Target, an anti-sigma factor antagonist from Desulfovibrionaceae: MILSHERVGDFVILRVGESRVDATNSSELQEHVSSLVSKGGRSFVLDLSAVLFMDSCGLAGLIPITNCMPKDGRLLIAGLHPKVEQIFKLTKLNTIFNIYPSVGEALKS

Starting antibody Fv, with heavy (H:) and light (L:) chains each numbered sequentially: VH: QITLKESGPTLVKPTQTLTLTCTFSGFSSSPVYIFVSWIRQPPGKALEWLASIDARDDKAYNPSLKSRLTVTKDTSKNQVVLTMTNMDPVDTATYYCARIYLLSADYWGQGTLVTVSS VL: DIQMTQSPSSLSTSVGDRVTITCRASQDIFFLLAWYQQKPGKAPKLLIYDASLLHSGVASRFSGSGSGTDFTFTISSLQPEDVATYFCQQVLAYLKTFGQGTKLEIK

Predicted starting complex, target first:
Amino acid sequence: MILSHERVGDFVILRVGESRVDATNSSELQEHVSSLVSKGGRSFVLDLSAVLFMDSCGLAGLIPITNCMPKDGRLLIAGLHPKVEQIFKLTKLNTIFNIYPSVGEALKS
Amino acid sequence: QITLKESGPTLVKPTQTLTLTCTFSGFSSSPVYIFVSWIRQPPGKALEWLASIDARDDKAYNPSLKSRLTVTKDTSKNQVVLTMTNMDPVDTATYYCARIYLLSADYWGQGTLVTVSS
Amino acid sequence: DIQMTQSPSSLSTSVGDRVTITCRASQDIFFLLAWYQQKPGKAPKLLIYDASLLHSGVASRFSGSGSGTDFTFTISSLQPEDVATYFCQQVLAYLKTFGQGTKLEIK
Repeated sequence: MILSHERVGDFVILRVGESRVDATNSSELQEHVSSLVSKGGRSFVLDLSAVLFMDSCGLAGLIPITNCMPKDGRLLIAGLHPKVEQIFKLTKLNTIFNIYPSVGEALKS
Repeated sequence: QITLKESGPTLVKPTQTLTLTCTFSGFSSSPVYIFVSWIRQPPGKALEWLASIDARDDKAYNPSLKSRLTVTKDTSKNQVVLTMTNMDPVDTATYYCARIYLLSADYWGQGTLVTVSS
Repeated sequence: DIQMTQSPSSLSTSVGDRVTITCRASQDIFFLLAWYQQKPGKAPKLLIYDASLLHSGVASRFSGSGSGTDFTFTISSLQPEDVATYFCQQVLAYLKTFGQGTKLEIK
């Protein structure tokens, strides 16, 4: 999985450089977040703006990330393509994740 | 360990209101993910989706039945309750509650047969 | 509303045979289709989600394929315990709809 990260203020922005998140790559995302948490990362913005497709396996890979977050940490999701946002709503993952239109909007929270 | 169980009356007279309770357990993951649907099946016929409710109390109803359906939940008791008014013999069916996980009903209750007759 | 049409409505075949059941949606549902197995007197059991992904604990002889409007469910080698009714379900629309079912029997 192509991933990059940068620090902006109190946030680590994790950018997914893949057009698809599915069973072939979803576990790598959890591993990267867990690694950044172990290195002191506490609040994260997951930038999914390059992602055009997610299936149920890709979405399931996001749920364990909530379990590895620090107790006072936050996980924000940004930049969902309309078709991906539709699947978030259909699965009700929008009830457990904080979703923003863009990284810029997520950083203002 | 995810379980769901339907409870309520098995015999209802025409025009009466049906109230069914779904008691569930084992939905725990962090955060709590609650998404439950009611689905019925008349004897020998297709499954028909009735209603759903999520963790934020967002509700959805089958449009053809919406005026007769109410779904509520009590998270402190791990219960989802379906109310269906003005029952008719055509509503005779097995009623299921099911957990919806990532779009699909991955765990179902055993179902309860509700017979509507005089 | 999205109508789901299954074919055939019933099927009788022999142990070891390949079984194919089709499901057609009245409009594009992408990959948002599930397949269920229901044995007499029992609740449905999820077999396949997202048109092609096997649910946990489901035998590998079951498979699904398709996208858009045309979907196929396959049992590669029929076993006696596979006698059941099989349903597809679309999960895209607000109104969730099921196919009418395919009753599978052993000759």

All structures and all shifts in binding described here are computed, and none has been checked by experiment.

## Variant 1

What follows from H:p.Pro31Asn/L:p.Leu53Ser, when H:Pro31 rests against target Thr66 and Ile96, and L:Leu53 grazes target Asp55 and Cys57?

The result is a large predicted loss, so the starting design remains the template, the best design so far. The variant cannot be placed reliably, leaving the cause unclear.

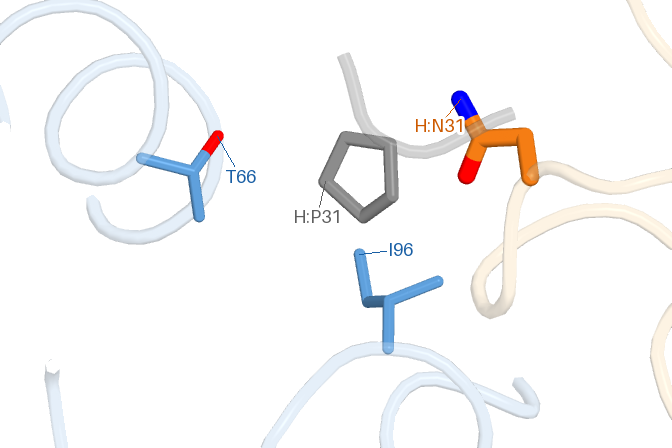
H:p.Pro31Asn on the template's pose near target Thr66 and Ile96, with the old side chain gray, the new orange and the target blue. Here and below, any dashes link polar atoms that lie close in one sampled model; a bond that most other predictions lack is treated as absent in the text.

## Variant 2

H:Ser30 brushes target Thr66 and Asn67, and L:Leu53 brushes target Asp55 and Cys57. How does H:p.Ser30Asp/L:p.Leu53Gly fare?

Computed binding goes down. No dependable pose emerges to show whether the added charge or glycine's flexibility matters.

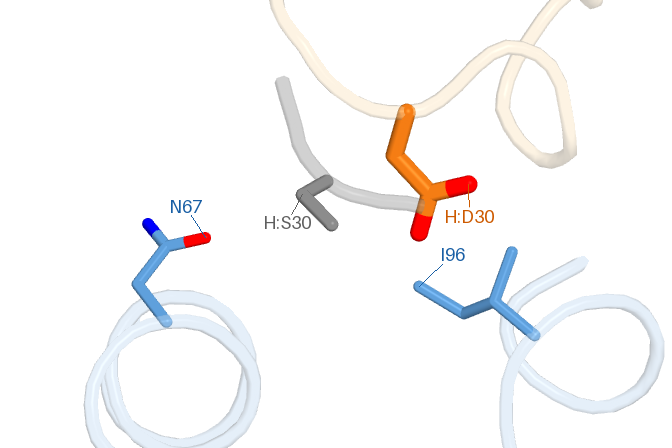
H:p.Ser30Asp on the template's pose, near target Asn67 and Ile96.

## Variant 3

H:Tyr33 hydrogen-bonds to the target's Thr91 backbone and leans on its Lys92, while H:Leu102 sits among target Ser56, Ala60, Thr91 and Leu93. What does H:p.Tyr33Leu/H:p.Leu102Arg do?

It is predicted to impair binding severely. The pose is uncertain, but a long, charged arginine plausibly fits poorly in leucine's partly nonpolar niche.

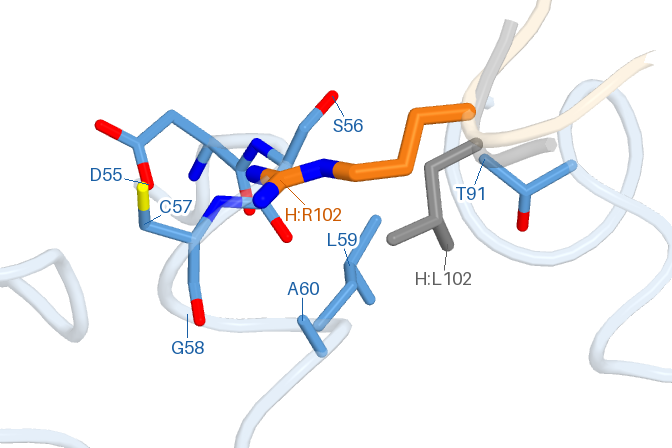
H:p.Leu102Arg on the template's pose, among target Ser56, Ala60 and Thr91.

## Variant 4

What if H:p.Pro31Lys/H:p.Tyr33Met replaces the proline on target Thr66 and Ile96 and the tyrosine on target Thr91 and Lys92?

The modelled interaction gets weaker, with no settled geometry. Losing two rigid side chains may loosen CDR-H1, the first heavy-chain binding loop.

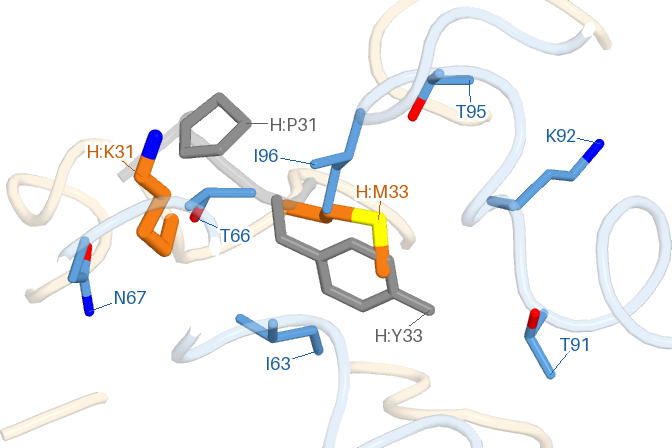
H:p.Pro31Lys/H:p.Tyr33Met with target Thr66, Thr91, Lys92 and Ile96.

## Variant 5

How does H:p.Tyr33Leu/L:p.Leu53Met compare, exchanging that same tyrosine and the leucine that skims target Asp55 and Cys57?

Predicted binding is about level, and the template stays. H:Leu33 still meets target Lys92 but loses the hydrogen bond, L:Met53 grazes target Cys57, and H:Leu102 leaves target Leu93. The hydrogen bond thus seems dispensable, which points to H:Arg102 as the likelier problem in variant 3.

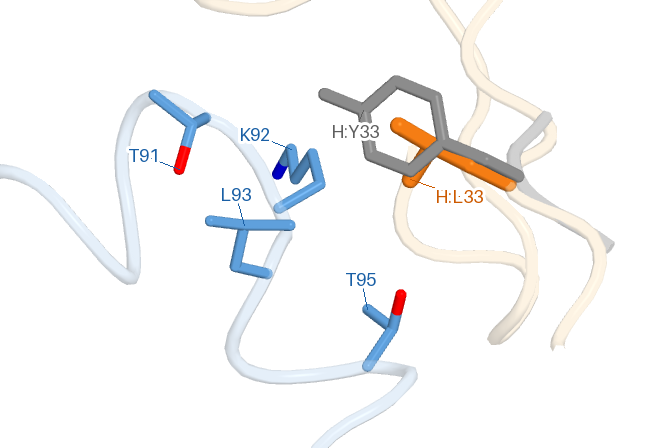
H:p.Tyr33Leu with target Thr91, Lys92 and Leu93.

## Variant 6

L:Phe30 only just reaches target Lys83, and L:Leu92 lightly meets target Gln86 and Leu90. What comes of L:p.Phe30Arg/L:p.Leu92Phe?

By the model, this variant is far less likely to bind. Its placement is unresolved, but arginine might repel target Lys83, or phenylalanine might crowd that helix.

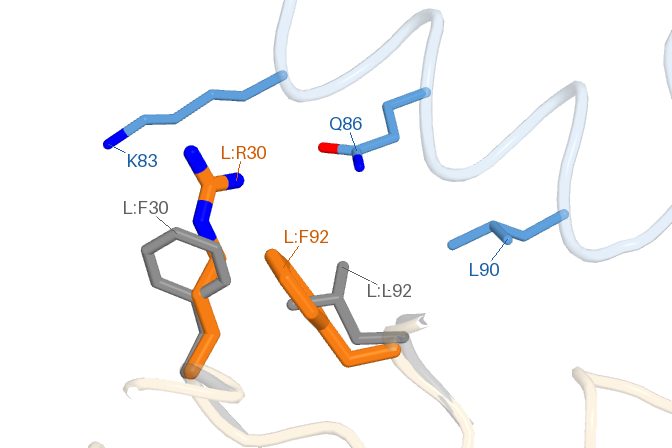
L:p.Phe30Arg/L:p.Leu92Phe on the template's pose, near target Lys83, Gln86 and Leu90.

## Variant 7

H:Arg56 hydrogen-bonds to the target backbone at Asn94 and Thr95, as H:Tyr33 does at Thr91. Where does H:p.Tyr33Ser/H:p.Arg56Tyr lead?

Computed binding falls steeply, and no trustworthy pose results. Serine may be too small to supply the packing that leucine retains at H:33, though the new tyrosine could also contribute.

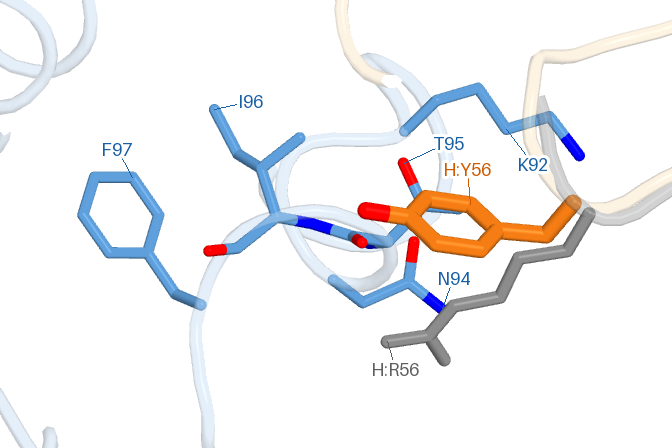
H:p.Arg56Tyr on the template's pose, near target Lys92, Asn94 and Thr95.

## Variant 8

With H:Pro31 against target Thr66 and Ile96, and L:Lys96 at the edge of target Leu90, what does H:p.Pro31Lys/L:p.Lys96Trp bring?

It brings a predicted loss. Tryptophan's bulk may be hard to accommodate, but without a reliable structure neither substitution can be blamed.

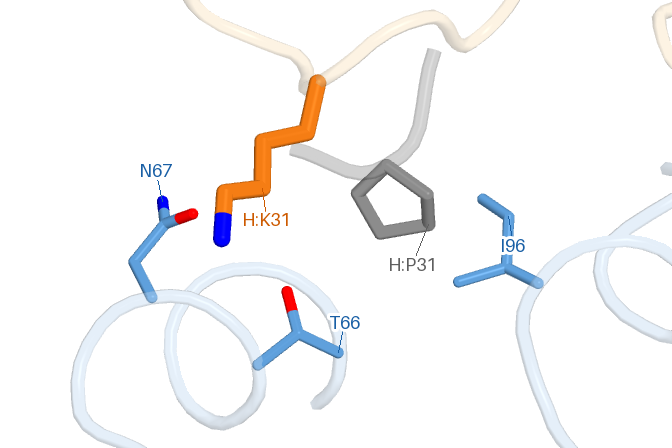
H:p.Pro31Lys with target Thr66, Asn67 and Ile96.

## Variant 9

H:Phe35 lies against target Thr91 and Lys92, and H:Leu102 also touches Thr91 while its backbone hydrogen-bonds to target Ser56. What happens with H:p.Phe35Lys/H:p.Leu102Phe?

The modelled interaction gets much weaker, and the pose is undetermined. Lysine may repel target Lys92, and phenylalanine may overfill leucine's space.

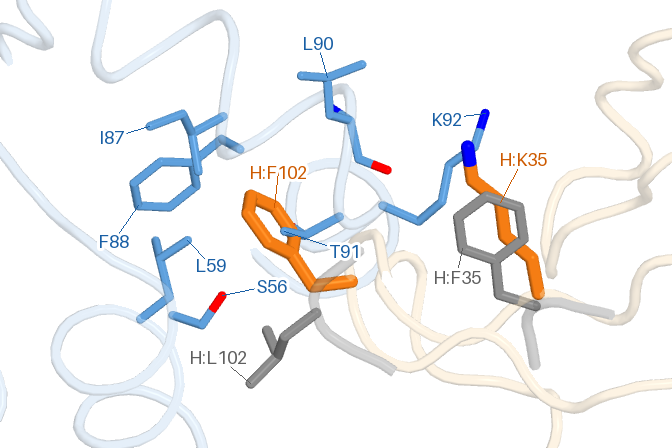
H:p.Phe35Lys/H:p.Leu102Phe on the template's pose, near target Ser56, Thr91 and Lys92.

## Variant 10

Framework residue L:Tyr49 covers target Ser56 and Cys57, while L:Leu53 grazes target Asp55 and Cys57. What is the effect of L:p.Tyr49Ser/L:p.Leu53Trp?

Computed binding hardly moves, so the template is kept. L:Ser49 has no lasting contact, but L:Trp53 settles on target Cys57 and L:Leu32 on target Ile87, perhaps compensating.

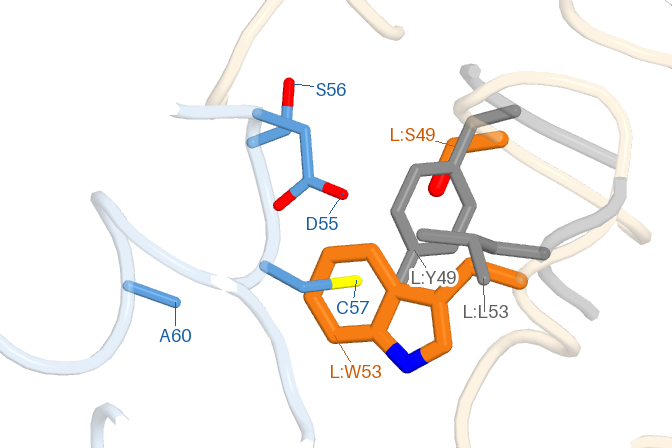
L:p.Tyr49Ser/L:p.Leu53Trp with target Asp55, Ser56 and Cys57.

## Variant 11

H:Arg56 holds the backbone of target Asn94 and Thr95, whereas H:Ile100 has no stable target partner. How does H:p.Arg56Leu/H:p.Ile100Val turn out?

A large predicted gain makes this the new template. Neither new residue keeps contact with the target, but CDR-H1 engages differently. H:Tyr33 trades target Thr91 and Lys92 for Ile63 and Leu93, H:Val32 meets target Lys92, and H:Pro31 leaves target Ile96. Seating the aromatic ring on nonpolar side chains may outweigh the lost hydrogen bonds, though neither substitution can be credited alone.

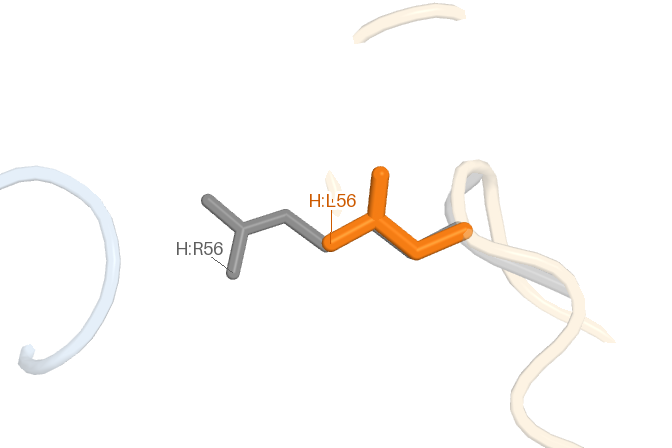
H:p.Arg56Leu, with the old binder laid onto the new pose and no target residue close enough to draw.

## Variant 12

Neither H:Pro31 nor L:Ser52 consistently touches the target in this template. What does H:p.Pro31Lys/L:p.Ser52Tyr change?

It is predicted to improve binding, and both substitutions carry forward. L:Tyr52 lies against target Phe53 and Asp55, hydrogen-bonding to the latter, and L:Leu53 takes over target Cys57 from L:Tyr49. Since H:Lys31 finds no steady partner, the tyrosine's ring and hydroxyl offer the likelier explanation.

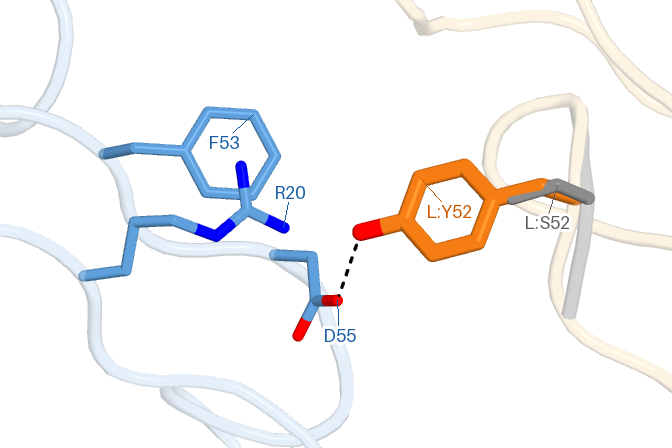
L:p.Ser52Tyr with target Arg20, Phe53 and Asp55.

## Variant 13

L:Phe31 and L:Tyr52 share target Phe53 and Asp55, and the former also reaches target Ile87. What results from L:p.Phe31Leu/L:p.Tyr52Thr?

Computed binding drops sharply. L:Leu31 retains only target Phe53, and L:Thr52 disengages. Added contacts from H:Leu102 to target Ser56 and L:Asp50 to target Asp55 apparently cannot replace two aromatic rings.

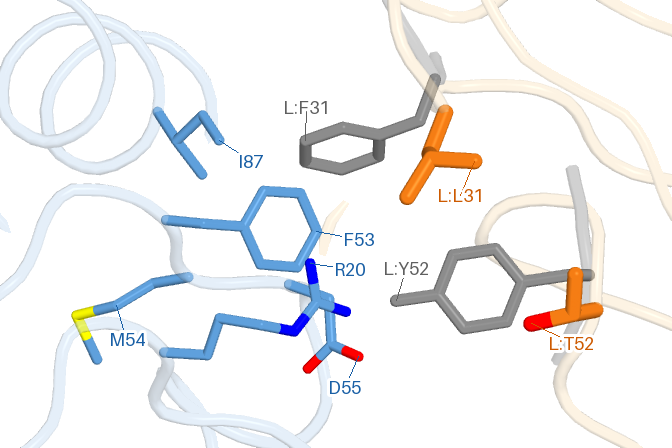
L:p.Phe31Leu/L:p.Tyr52Thr with target Phe53, Asp55 and Ile87.

## Variant 14

What about L:p.Phe31Leu/L:p.Leu53Ile, which exchanges that phenylalanine and the leucine now resting on target Asp55 and Cys57?

The model makes this variant less likely to bind. L:Ile53 keeps both contacts, but L:Leu31 again holds only target Phe53, and L:Tyr52 loses its packing. L:Phe31 may both cover the target and support the tyrosine.

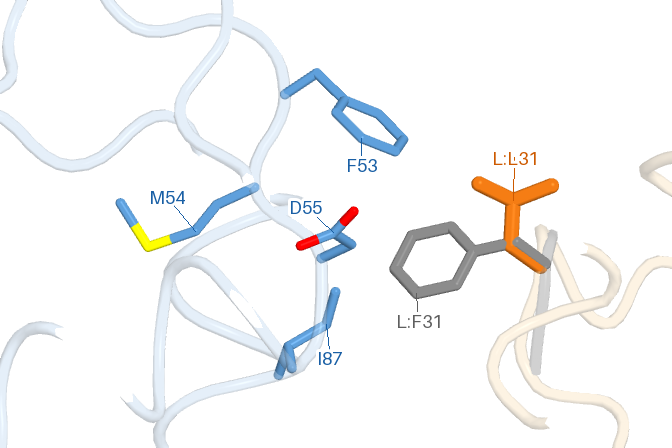
L:p.Phe31Leu with target Phe53, Asp55 and Ile87.

## Variant 15

H:Tyr33 nestles among target Ile63, Leu93 and Ile96, and H:Asp54 forms a salt bridge with target Lys92. How does H:p.Tyr33Arg/H:p.Asp54Leu perform?

The predicted loss is large, with no credible pose. Putting charge on a nonpolar patch and removing a lysine's acidic partner could each be costly.

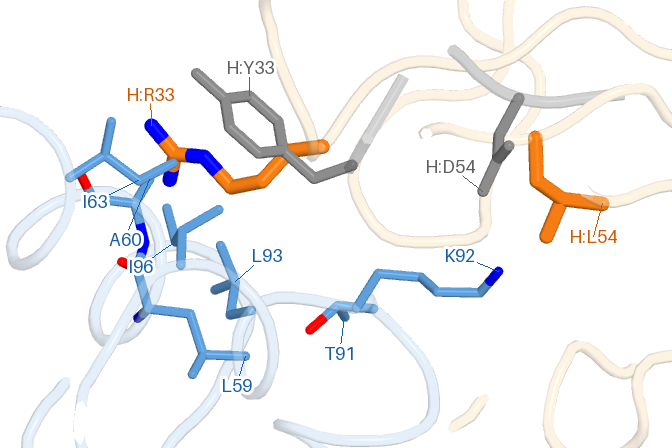
H:p.Tyr33Arg/H:p.Asp54Leu on the template's pose, near target Ile63, Lys92, Leu93 and Ile96.

## Variant 16

L:Phe30 now leans on target Lys83, and L:Tyr52 on target Phe53 and Asp55. What does L:p.Phe30Asp/L:p.Tyr52Thr yield?

The modelled interaction is essentially unchanged, and the template stays. L:Thr52 loses the tyrosine's contacts, while L:Asp30 only brushes target Lys83. Attraction between those opposite charges may offset the loss, or the tyrosine may matter less while L:Phe31 remains.

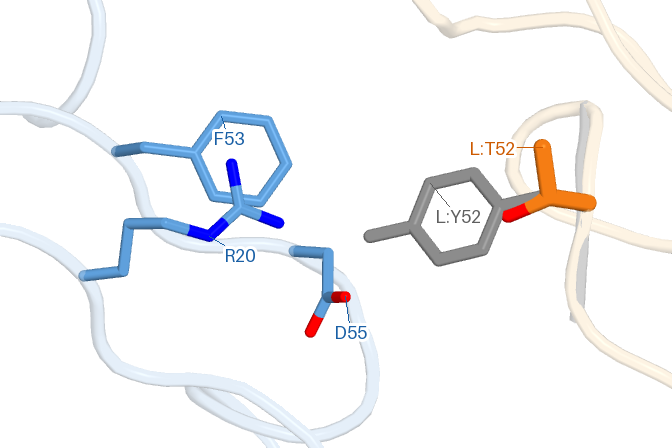
L:p.Tyr52Thr with target Arg20, Phe53 and Asp55.

## Variant 17

H:Ser29 has no persistent target contact, and L:Phe30 rests on target Lys83. What follows from H:p.Ser29Leu/L:p.Phe30Asp?

Computed binding goes up, and both substitutions are kept. H:Leu29 remains unengaged and L:Asp30 merely grazes target Lys83, so contacts do not explain the result. Longer-range attraction or a change in loop shape might.

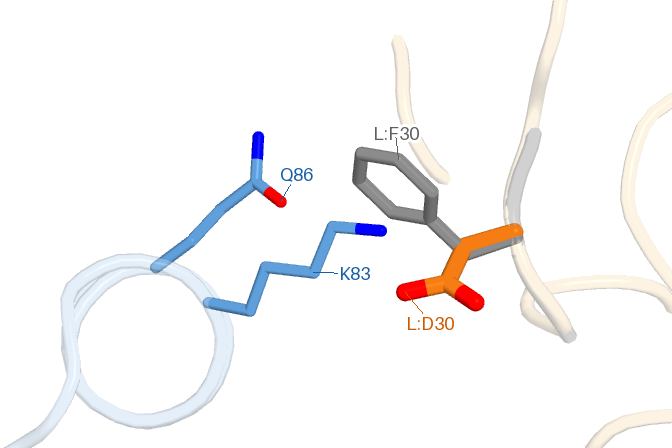
L:p.Phe30Asp with target Lys83 and Gln86.

## What this target wants

Variant 17 is the best design overall, with a large predicted gain over the start: VH: QITLKESGPTLVKPTQTLTLTCTFSGFSLSKVYIFVSWIRQPPGKALEWLASIDALDDKAYNPSLKSRLTVTKDTSKNQVVLTMTNMDPVDTATYYCARVYLLSADYWGQGTLVTVSS VL: DIQMTQSPSSLSTSVGDRVTITCRASQDIDFLLAWYQQKPGKAPKLLIYDAYLLHSGVASRFSGSGSGTDFTFTISSLQPEDVATYFCQQVLAYLKTFGQGTKLEIK

It carries H:p.Ser29Leu/H:p.Pro31Lys/H:p.Arg56Leu/H:p.Ile100Val and L:p.Phe30Asp/L:p.Ser52Tyr.

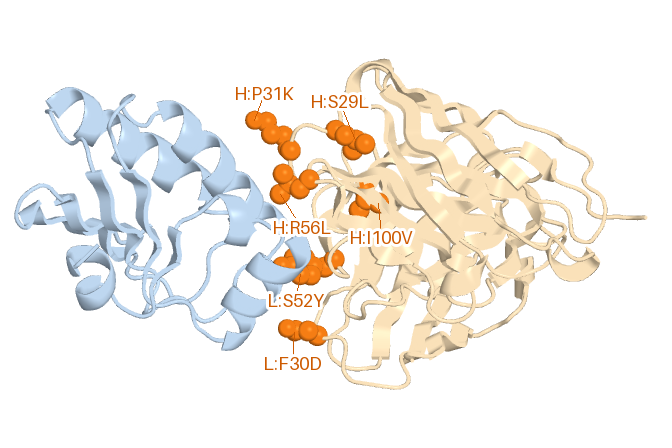
The final complex, with the target pale blue, the binder pale orange and side chains that differ from the start as orange spheres.

Because every variant pairs two substitutions, preferences at single positions are inferences. On the heavy chain, the predictions favor nonpolar packing against the target's helices: H:Tyr33 on Ile63, Leu93 and Ile96, H:Leu102 on Ala60 and Thr91, and H:Leu103 on Leu90 and Thr91. Target Lys92 is held by H:Val32 and the acidic H:Asp54 and H:Asp58. H:Leu56 with H:Val100 is favored despite making no steady contact.

On the light chain, the predictions favor aromatic rings over target Phe53 and Asp55, at L:31 especially and also at L:52. L:Leu53 covers target Cys57, L:Leu32 meets target Ile87, and L:Asp50 hydrogen-bonds to target Ser56, albeit near the like charge of Asp55. Beside target Lys83, an acid appears preferable to a base at L:30.

The predictions argue against pairs that put positive charge at H:33, H:35 or H:102, enlarge H:Leu102, remove an acid beside target Lys92, or strip the ring from L:Phe31.